Q: How can a nanobody grip a largely helical surface where leucines and alanines lie among charged and polar side chains? It has to bury the greasy parts without stranding a charge away from water. The target is a DUF982 domain-containing protein from an unclassified Phyllobacterium.

Target sequence: NVPIPRSGCMTNLNFQHVIVKNSGQMLNIASVEEASAFLAEGWPSQDGPRFRAASTACLGGLGGSVSINDVRNAFIDAAKEAGIYVSEKTGSNR

Starting nanobody, numbered sequentially: EVQLVESGGGLVQPGGSLRLSCAASGRTLSTFVIGWFRQAPGKGRELVASILWRIGITYYPDSVEGRFTISRDNAKRMVYLQMNSLRAEDTAVYYCAAGDLGGGDGNFQYWGQGTQVTVSS

Predicted starting complex, target first:
């Protein structure tokens, strides 16, 4: 059996890297999917207005309704709110 | 694998309400995003509601915000879409969709068969 390719939704939700702290190590977040997973599973306290905004933006981004840049900016704001922001890559990644 | 089965579609007058249900079976949903999409004839699919299963945070586009509510019942593995104040432009096939964020296939990769909602006077 050959697996059927998964192509029902847009899969290219990458963005320029955002570096955050994760349990004393650096973690590179570079997509809406990675941001969503980290917000849901690895976030230090899962509270605050910026955490909620980033989570909402990620949901919109996964469904194609919120721009990838808006998701990334909301994620950066949430990381700063949570005290885990380290750095971000800048420039065009087209 | 995850299977999704929608129900609750039908014919309703403008201003009316419907509640769609989506039964999920298969592996656990803790790392999943679940959403409702709709597709009108000749149009692409559009997201109308989504929820992060583990933490319950929801999203709605402007076109349905205030009228549609997504919710979940973790114990029953059910997702619901309450649709109020329905309009003719809400007429579409509605699909329940899911994606596993923890598996590296974070897009919506599992889809139900769809349920028709028709809003007509």

A: The binder starts with CDR2 against the target's F51, S55 and L59, and CDR3 against its L13, S36, A37 and L62. All structures and binding changes here are computed, and none is measured in a lab.

Q: Can a mutant with T to S at position 31, R to M at position 54, Y to D at position 59 and F to L at position 108 out-bind the starting design?

A: No, it is predicted to fall far short, with no reliable pose. The binder's Y59 spans the target's T56, L59, G60, S65 and V66. A small, charged aspartate probably cannot cover that patch, though the other substitutions may share the blame.

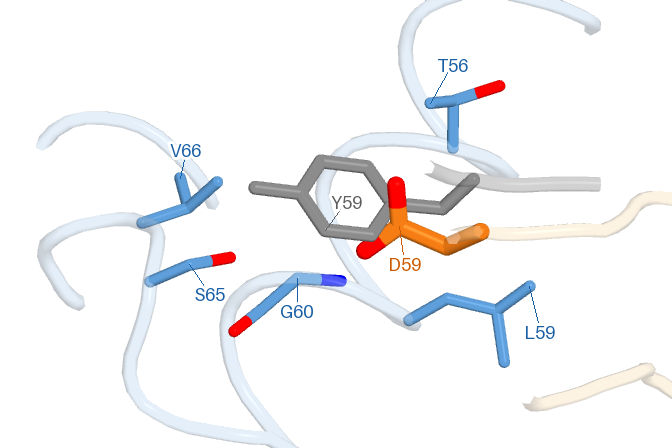
Y to D at position 59 beside target T56, L59, G60, S65 and V66, with the old side chain gray, the new orange and target residues blue. Each close-up shows one of several predicted models, with close polar atoms joined by dashes; the discussion ignores those that don't recur across predictions.

Q: Do L to V at position 52, R to K at position 54, I to V at position 55 and G to P at position 106 reduce affinity?

A: Yes, predicted affinity drops sharply, and the placement is uncertain. The binder's L52 and I55 rest on target L59 and F51, and shorter valines may not reach them.

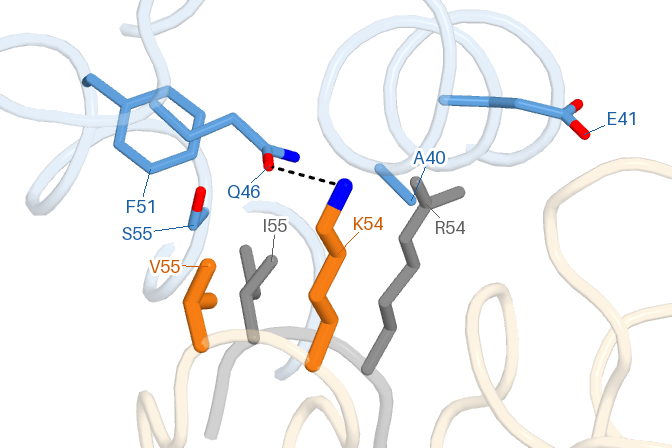
I to V at position 55 and R to K at position 54, near target A40, E41, Q46 and F51.

Q: Up, down or flat: how does D to R at position 105 affect binding?

A: Flat, as modelled. The aspartate's salt bridge with target R6 disappears and arginine finds no lasting partner, so that bridge seems to contribute little.

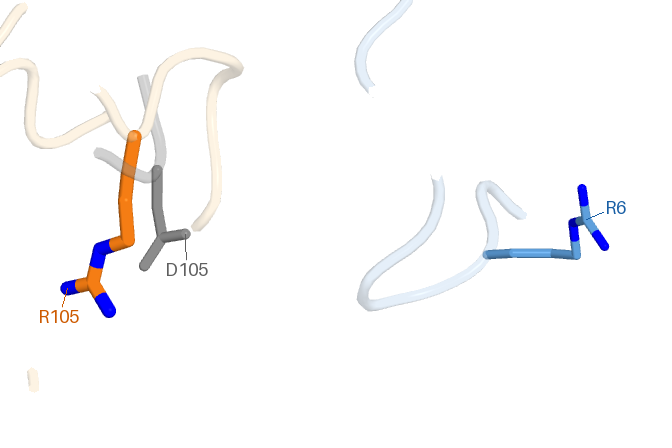
D to R at position 105, with target R6.

Q: Do S to T at position 50, L to E at position 52, I to V at position 57 and N to L at position 107 strengthen the hold?

A: No, predicted binding gets much weaker, and no dependable pose emerges. Glutamate would put a charge against the target's greasy L59, a plausible but unisolated cause. The starting design remains the incumbent, the best so far.

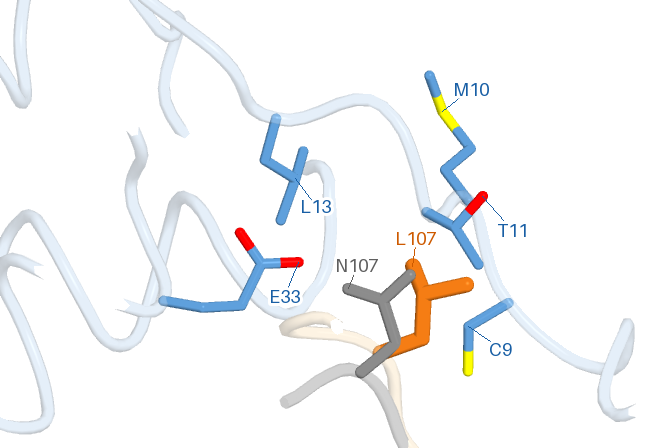
N to L at position 107, overlaid on the earlier pose near target T11, L13 and E33.

Q: With L to P at position 52 alone, would the binder hold more firmly?

A: No, far less firmly in the prediction, with no trustworthy pose. Proline lacks leucine's reach toward target L59 and restricts the backbone, so it may spoil both the contact and the shape of CDR2.

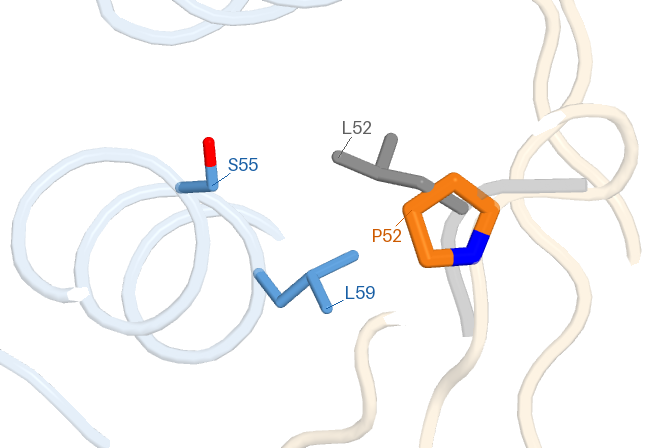
L to P at position 52, overlaid on the earlier pose beside target S55 and L59.

Q: Is L to F at position 101 likely to hurt the interaction?

A: Yes, it likely hurts. Leucine lies against target S36, A37 and L62, whereas phenylalanine keeps only L62. The binder's V33 also loses L62, and new CDR2 contacts with target R52 and T56 do not compensate. The ring may fit this spot poorly.

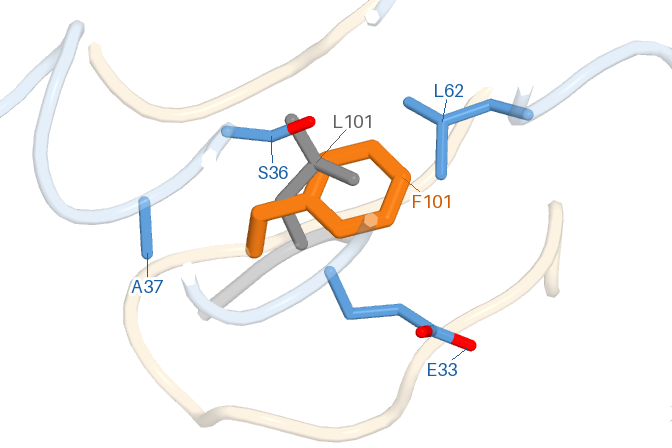
L to F at position 101, with target S36, A37 and L62.

Q: Can the mutant with F to Y at position 108 out-bind the incumbent?

A: Yes, it is predicted to, and it becomes the incumbent. Both rings sit against target L62, so the contacts do not explain what the hydroxyl adds.

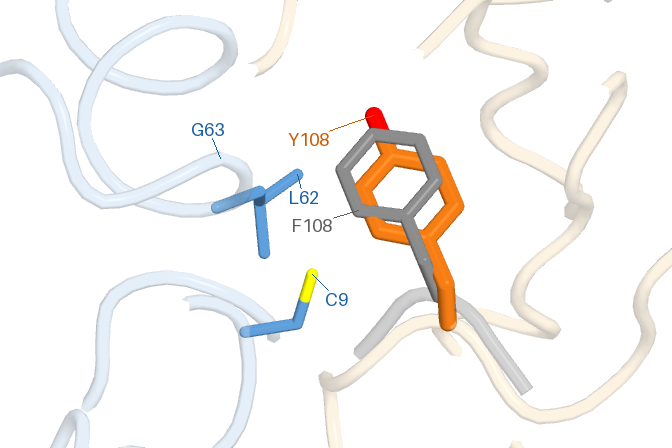
F to Y at position 108, with target C9, L62 and G63.

Q: Does G to L at position 99 reduce affinity?

A: No, it raises predicted affinity and is carried forward. Glycine makes no consistent contact, while leucine meets target L62, probably burying more nonpolar surface. The binder's V33 gives up L62, and its L52 gains target A40.

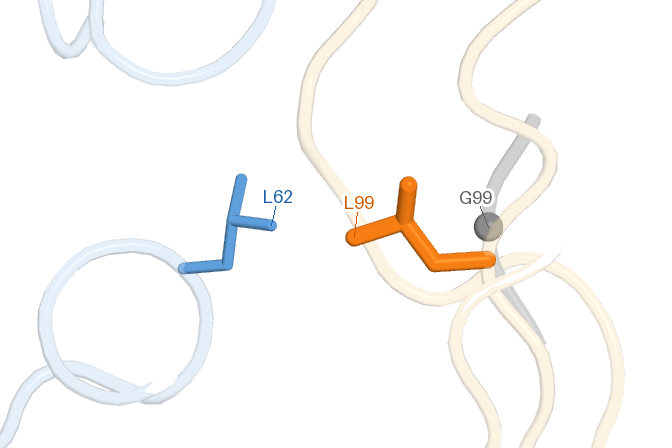
G to L at position 99, with target L62.

Q: Up, down or flat for I to M at position 51, R to F at position 54, L to G at position 101 and G to A at position 106?

A: Far down in the prediction, with no credible pose. Glycine removes the side chain covering target S36 and A37, and alanine might disturb the backbone hydrogen bond from binder G106 to target E33. Their effects cannot be separated.

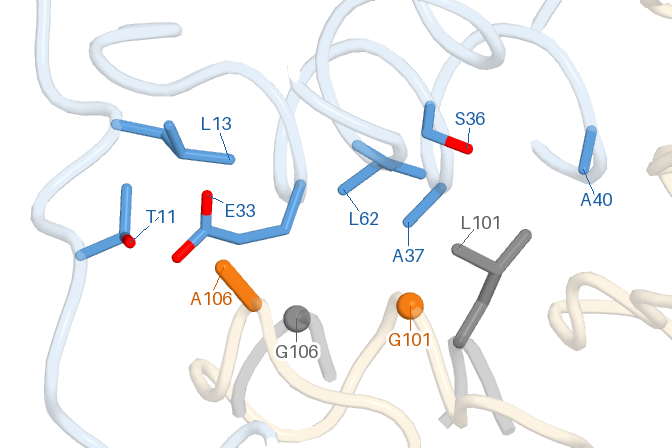
G to A at position 106 and L to G at position 101, near target E33, S36 and A37.

Q: Does R to K at position 54 strengthen the hold?

A: No, computed binding stays roughly where it is, and arginine stays. It only grazes target A40 and E41, while lysine forms a salt bridge with E41. That pairing may barely repay the water it displaces.

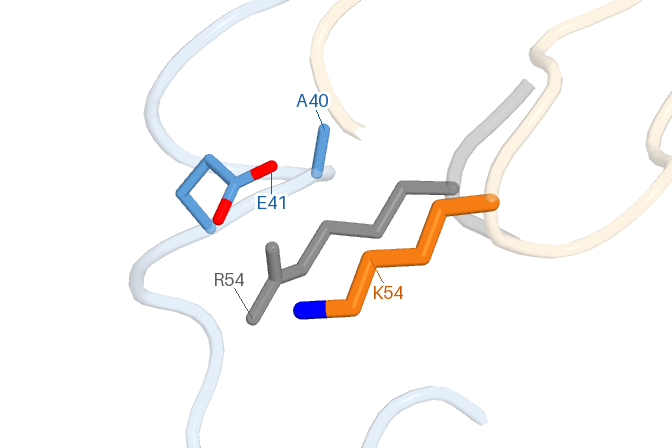
R to K at position 54, with target A40 and E41.

Q: Would S to I at position 50, Y to N at position 59, L to Y at position 99 and L to Y at position 101 give a firmer grip?

A: No, the predicted grip is far looser and the pose unresolved. The binder loses its broad Y59 contact, and rings replace the leucines on target L62, S36 and A37. Lost coverage and crowding could both contribute.

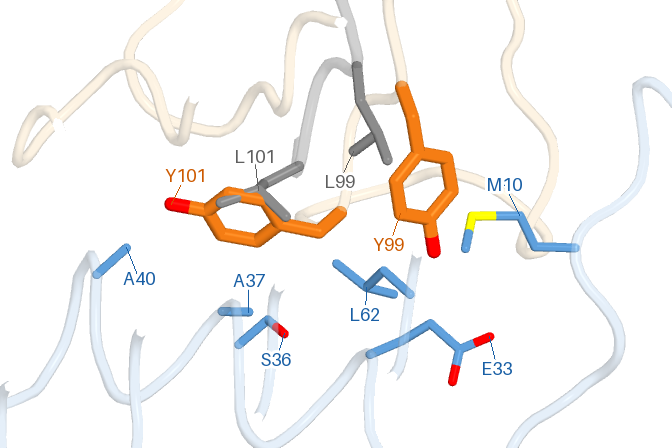
L to Y at positions 99 and 101, near target S36, A37 and L62.

Q: Is N to D at position 107 likely to hurt?

A: No, the interaction probably stays the same, and the incumbent stands. A hydrogen bond to target T11 gives way to a salt bridge with R6, apparently an even trade.

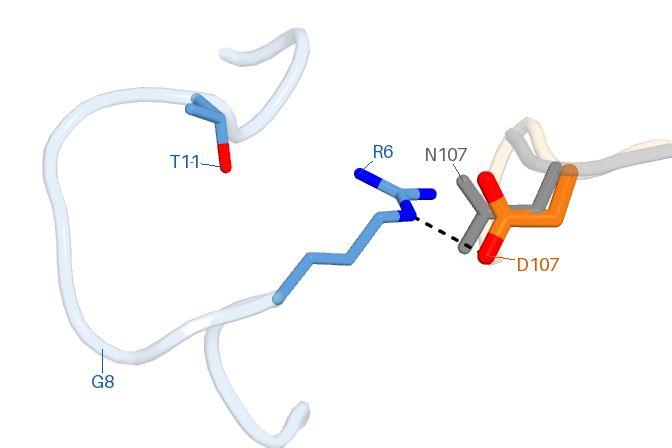
N to D at position 107, with target R6 and T11.

Q: Can V to Y at position 33, Y to F at position 59, L to N at position 99 and L to R at position 101 beat the incumbent?

A: No, this mutant is predicted to fall far short, and it docks differently. Binder Y33 meets target N22, Q25 and L27, and binder F59 meets M26. Replacing both CDR3 leucines with polar residues may undo the original fit around target A37 and L62.

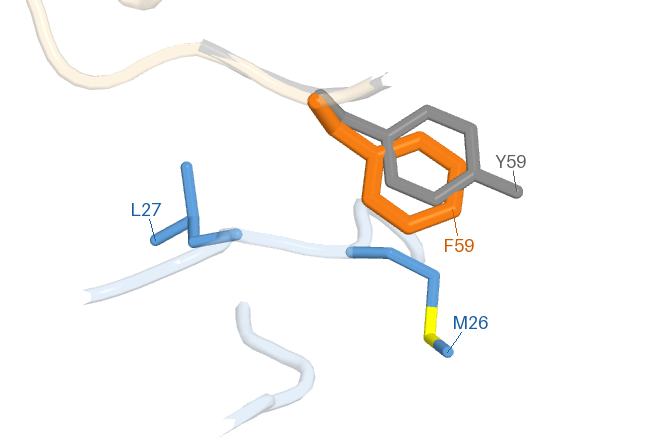
Y to F at position 59, with the old binder laid onto the new pose beside target M26 and L27.

Q: Do I to L at position 55, I to L at position 57, D to R at position 105 and G to P at position 106 reduce affinity?

A: No, they raise predicted affinity, and all four enter the incumbent. Binder L55 keeps target F51 and adds Q46, binder L57 keeps target R52 but loses S55, and R105 only brushes E33. Proline trades a backbone hydrogen bond with E33 for packing against target T11, L13 and E33. Wider coverage may explain the gain, but no substitution can claim it alone.

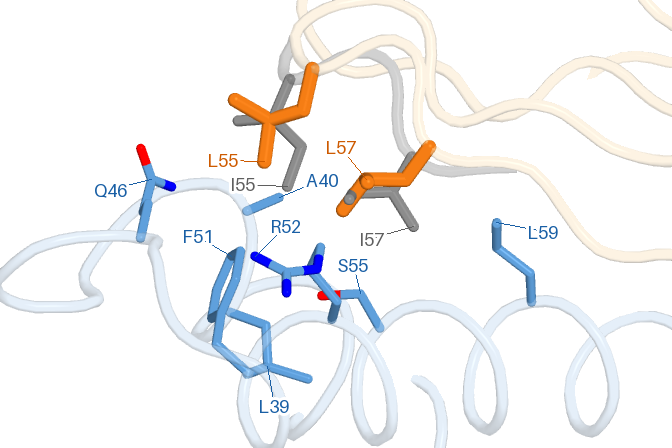
I to L at positions 55 and 57, near target Q46, F51, R52 and S55.

Q: Up, down or flat for L to D at position 52, L to I at position 55, R to L at position 105 and P to G at position 106?

A: Down, as computed. Aspartate hardly reaches target A40 and L59, isoleucine loses Q46, and glycine gives up proline's snug contacts. Binder position 105 still only skims target E33, so thinner packing at the other three is the likelier cause.

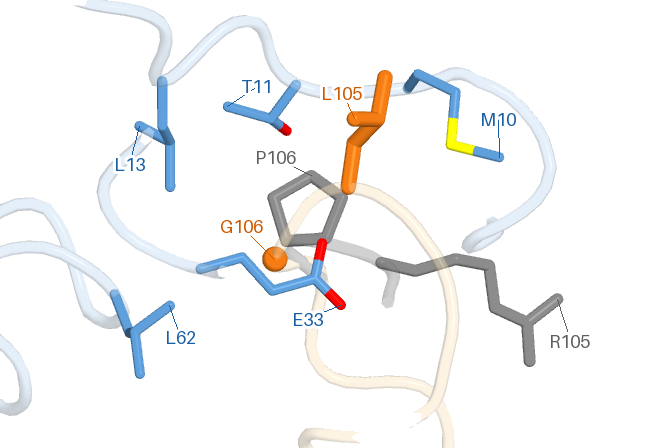
P to G at position 106 and R to L at position 105, near target T11, L13 and E33.

Q: Do S to A at position 50, I to A at position 51, L to I at position 52 and L to M at position 99 strengthen the hold?

A: No, predicted binding gets much weaker. Binder A50 gains target L59 and M99 keeps L62, but binder I52 loses A40. Contacts with target T11, A37 and T56 also vanish, suggesting that side-chain shape matters as well as greasiness.

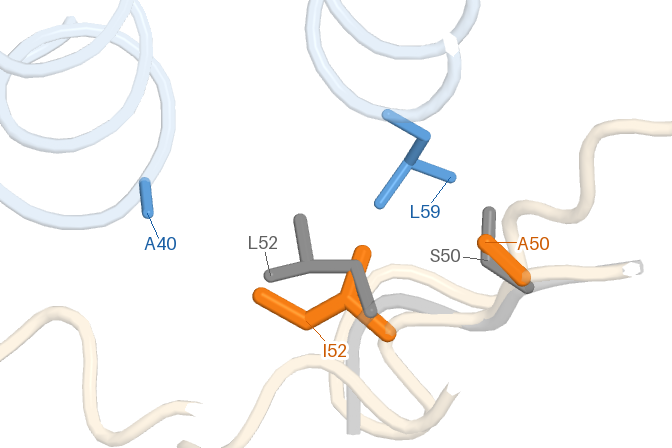
L to I at position 52 and S to A at position 50, with target A40 and L59.

Q: With R to Y at position 54, would the binder hold more firmly?

A: No, less firmly by prediction. In the incumbent, arginine hydrogen-bonds to the backbone of target A40, whereas tyrosine merely grazes Q46. Binder L52 also loses target L59, and binder T58 its backbone bond to T56. Since lysine ties earlier, a flexible, positive side chain seems to suit this spot.

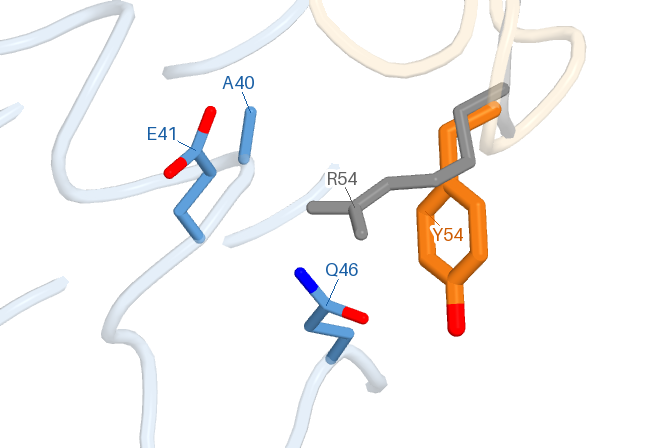
R to Y at position 54, with target A40, E41 and Q46.

Q: Is L to S at position 101 likely to hurt?

A: Yes, it likely hurts. Serine makes only glancing contact where leucine covers target S36 and A37, and binder T58 loses its bond to T56. With phenylalanine also predicted weaker, a medium aliphatic side chain appears to fit best.

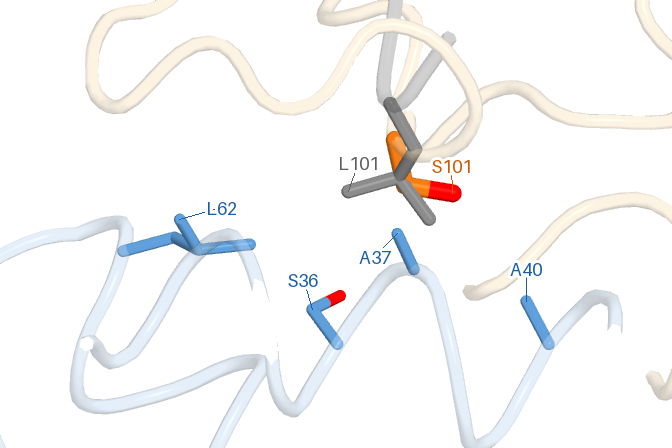
L to S at position 101, with target S36, A37, A40 and L62.

Q: Which design comes out best overall?

A: The one carrying L55, L57, L99, R105, P106 and Y108. It is predicted to bind far better than the start, with a confidently modelled interface.

Final sequence: EVQLVESGGGLVQPGGSLRLSCAASGRTLSTFVIGWFRQAPGKGRELVASILWRLGLTYYPDSVEGRFTISRDNAKRMVYLQMNSLRAEDTAVYYCAALDLGGGRPNYQYWGQGTQVTVSS

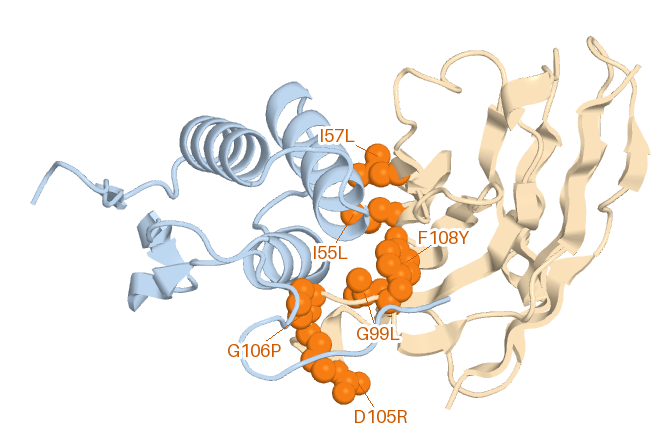
The final complex, target pale blue and binder pale orange, with side chains that differ from the start as orange spheres.

Q: What does this target want from a binder?

A: The predictions favor well-fitted nonpolar packing: binder L52 on target A40 and L59, L99 on L62, and L101 on S36 and A37. They favor tyrosine over phenylalanine at binder position 108, and arginine or lysine at 54. Binder Y59 makes the broadest contact, though it is never changed alone, and L55, L57 and P106 are supported only as part of a group.

They give no reward for new salt bridges to target R6 or E41. They disfavor proline at binder position 52, tyrosine at 54, and phenylalanine or serine at 101. Acidic residues at 52 look risky too, though they appear only alongside other substitutions.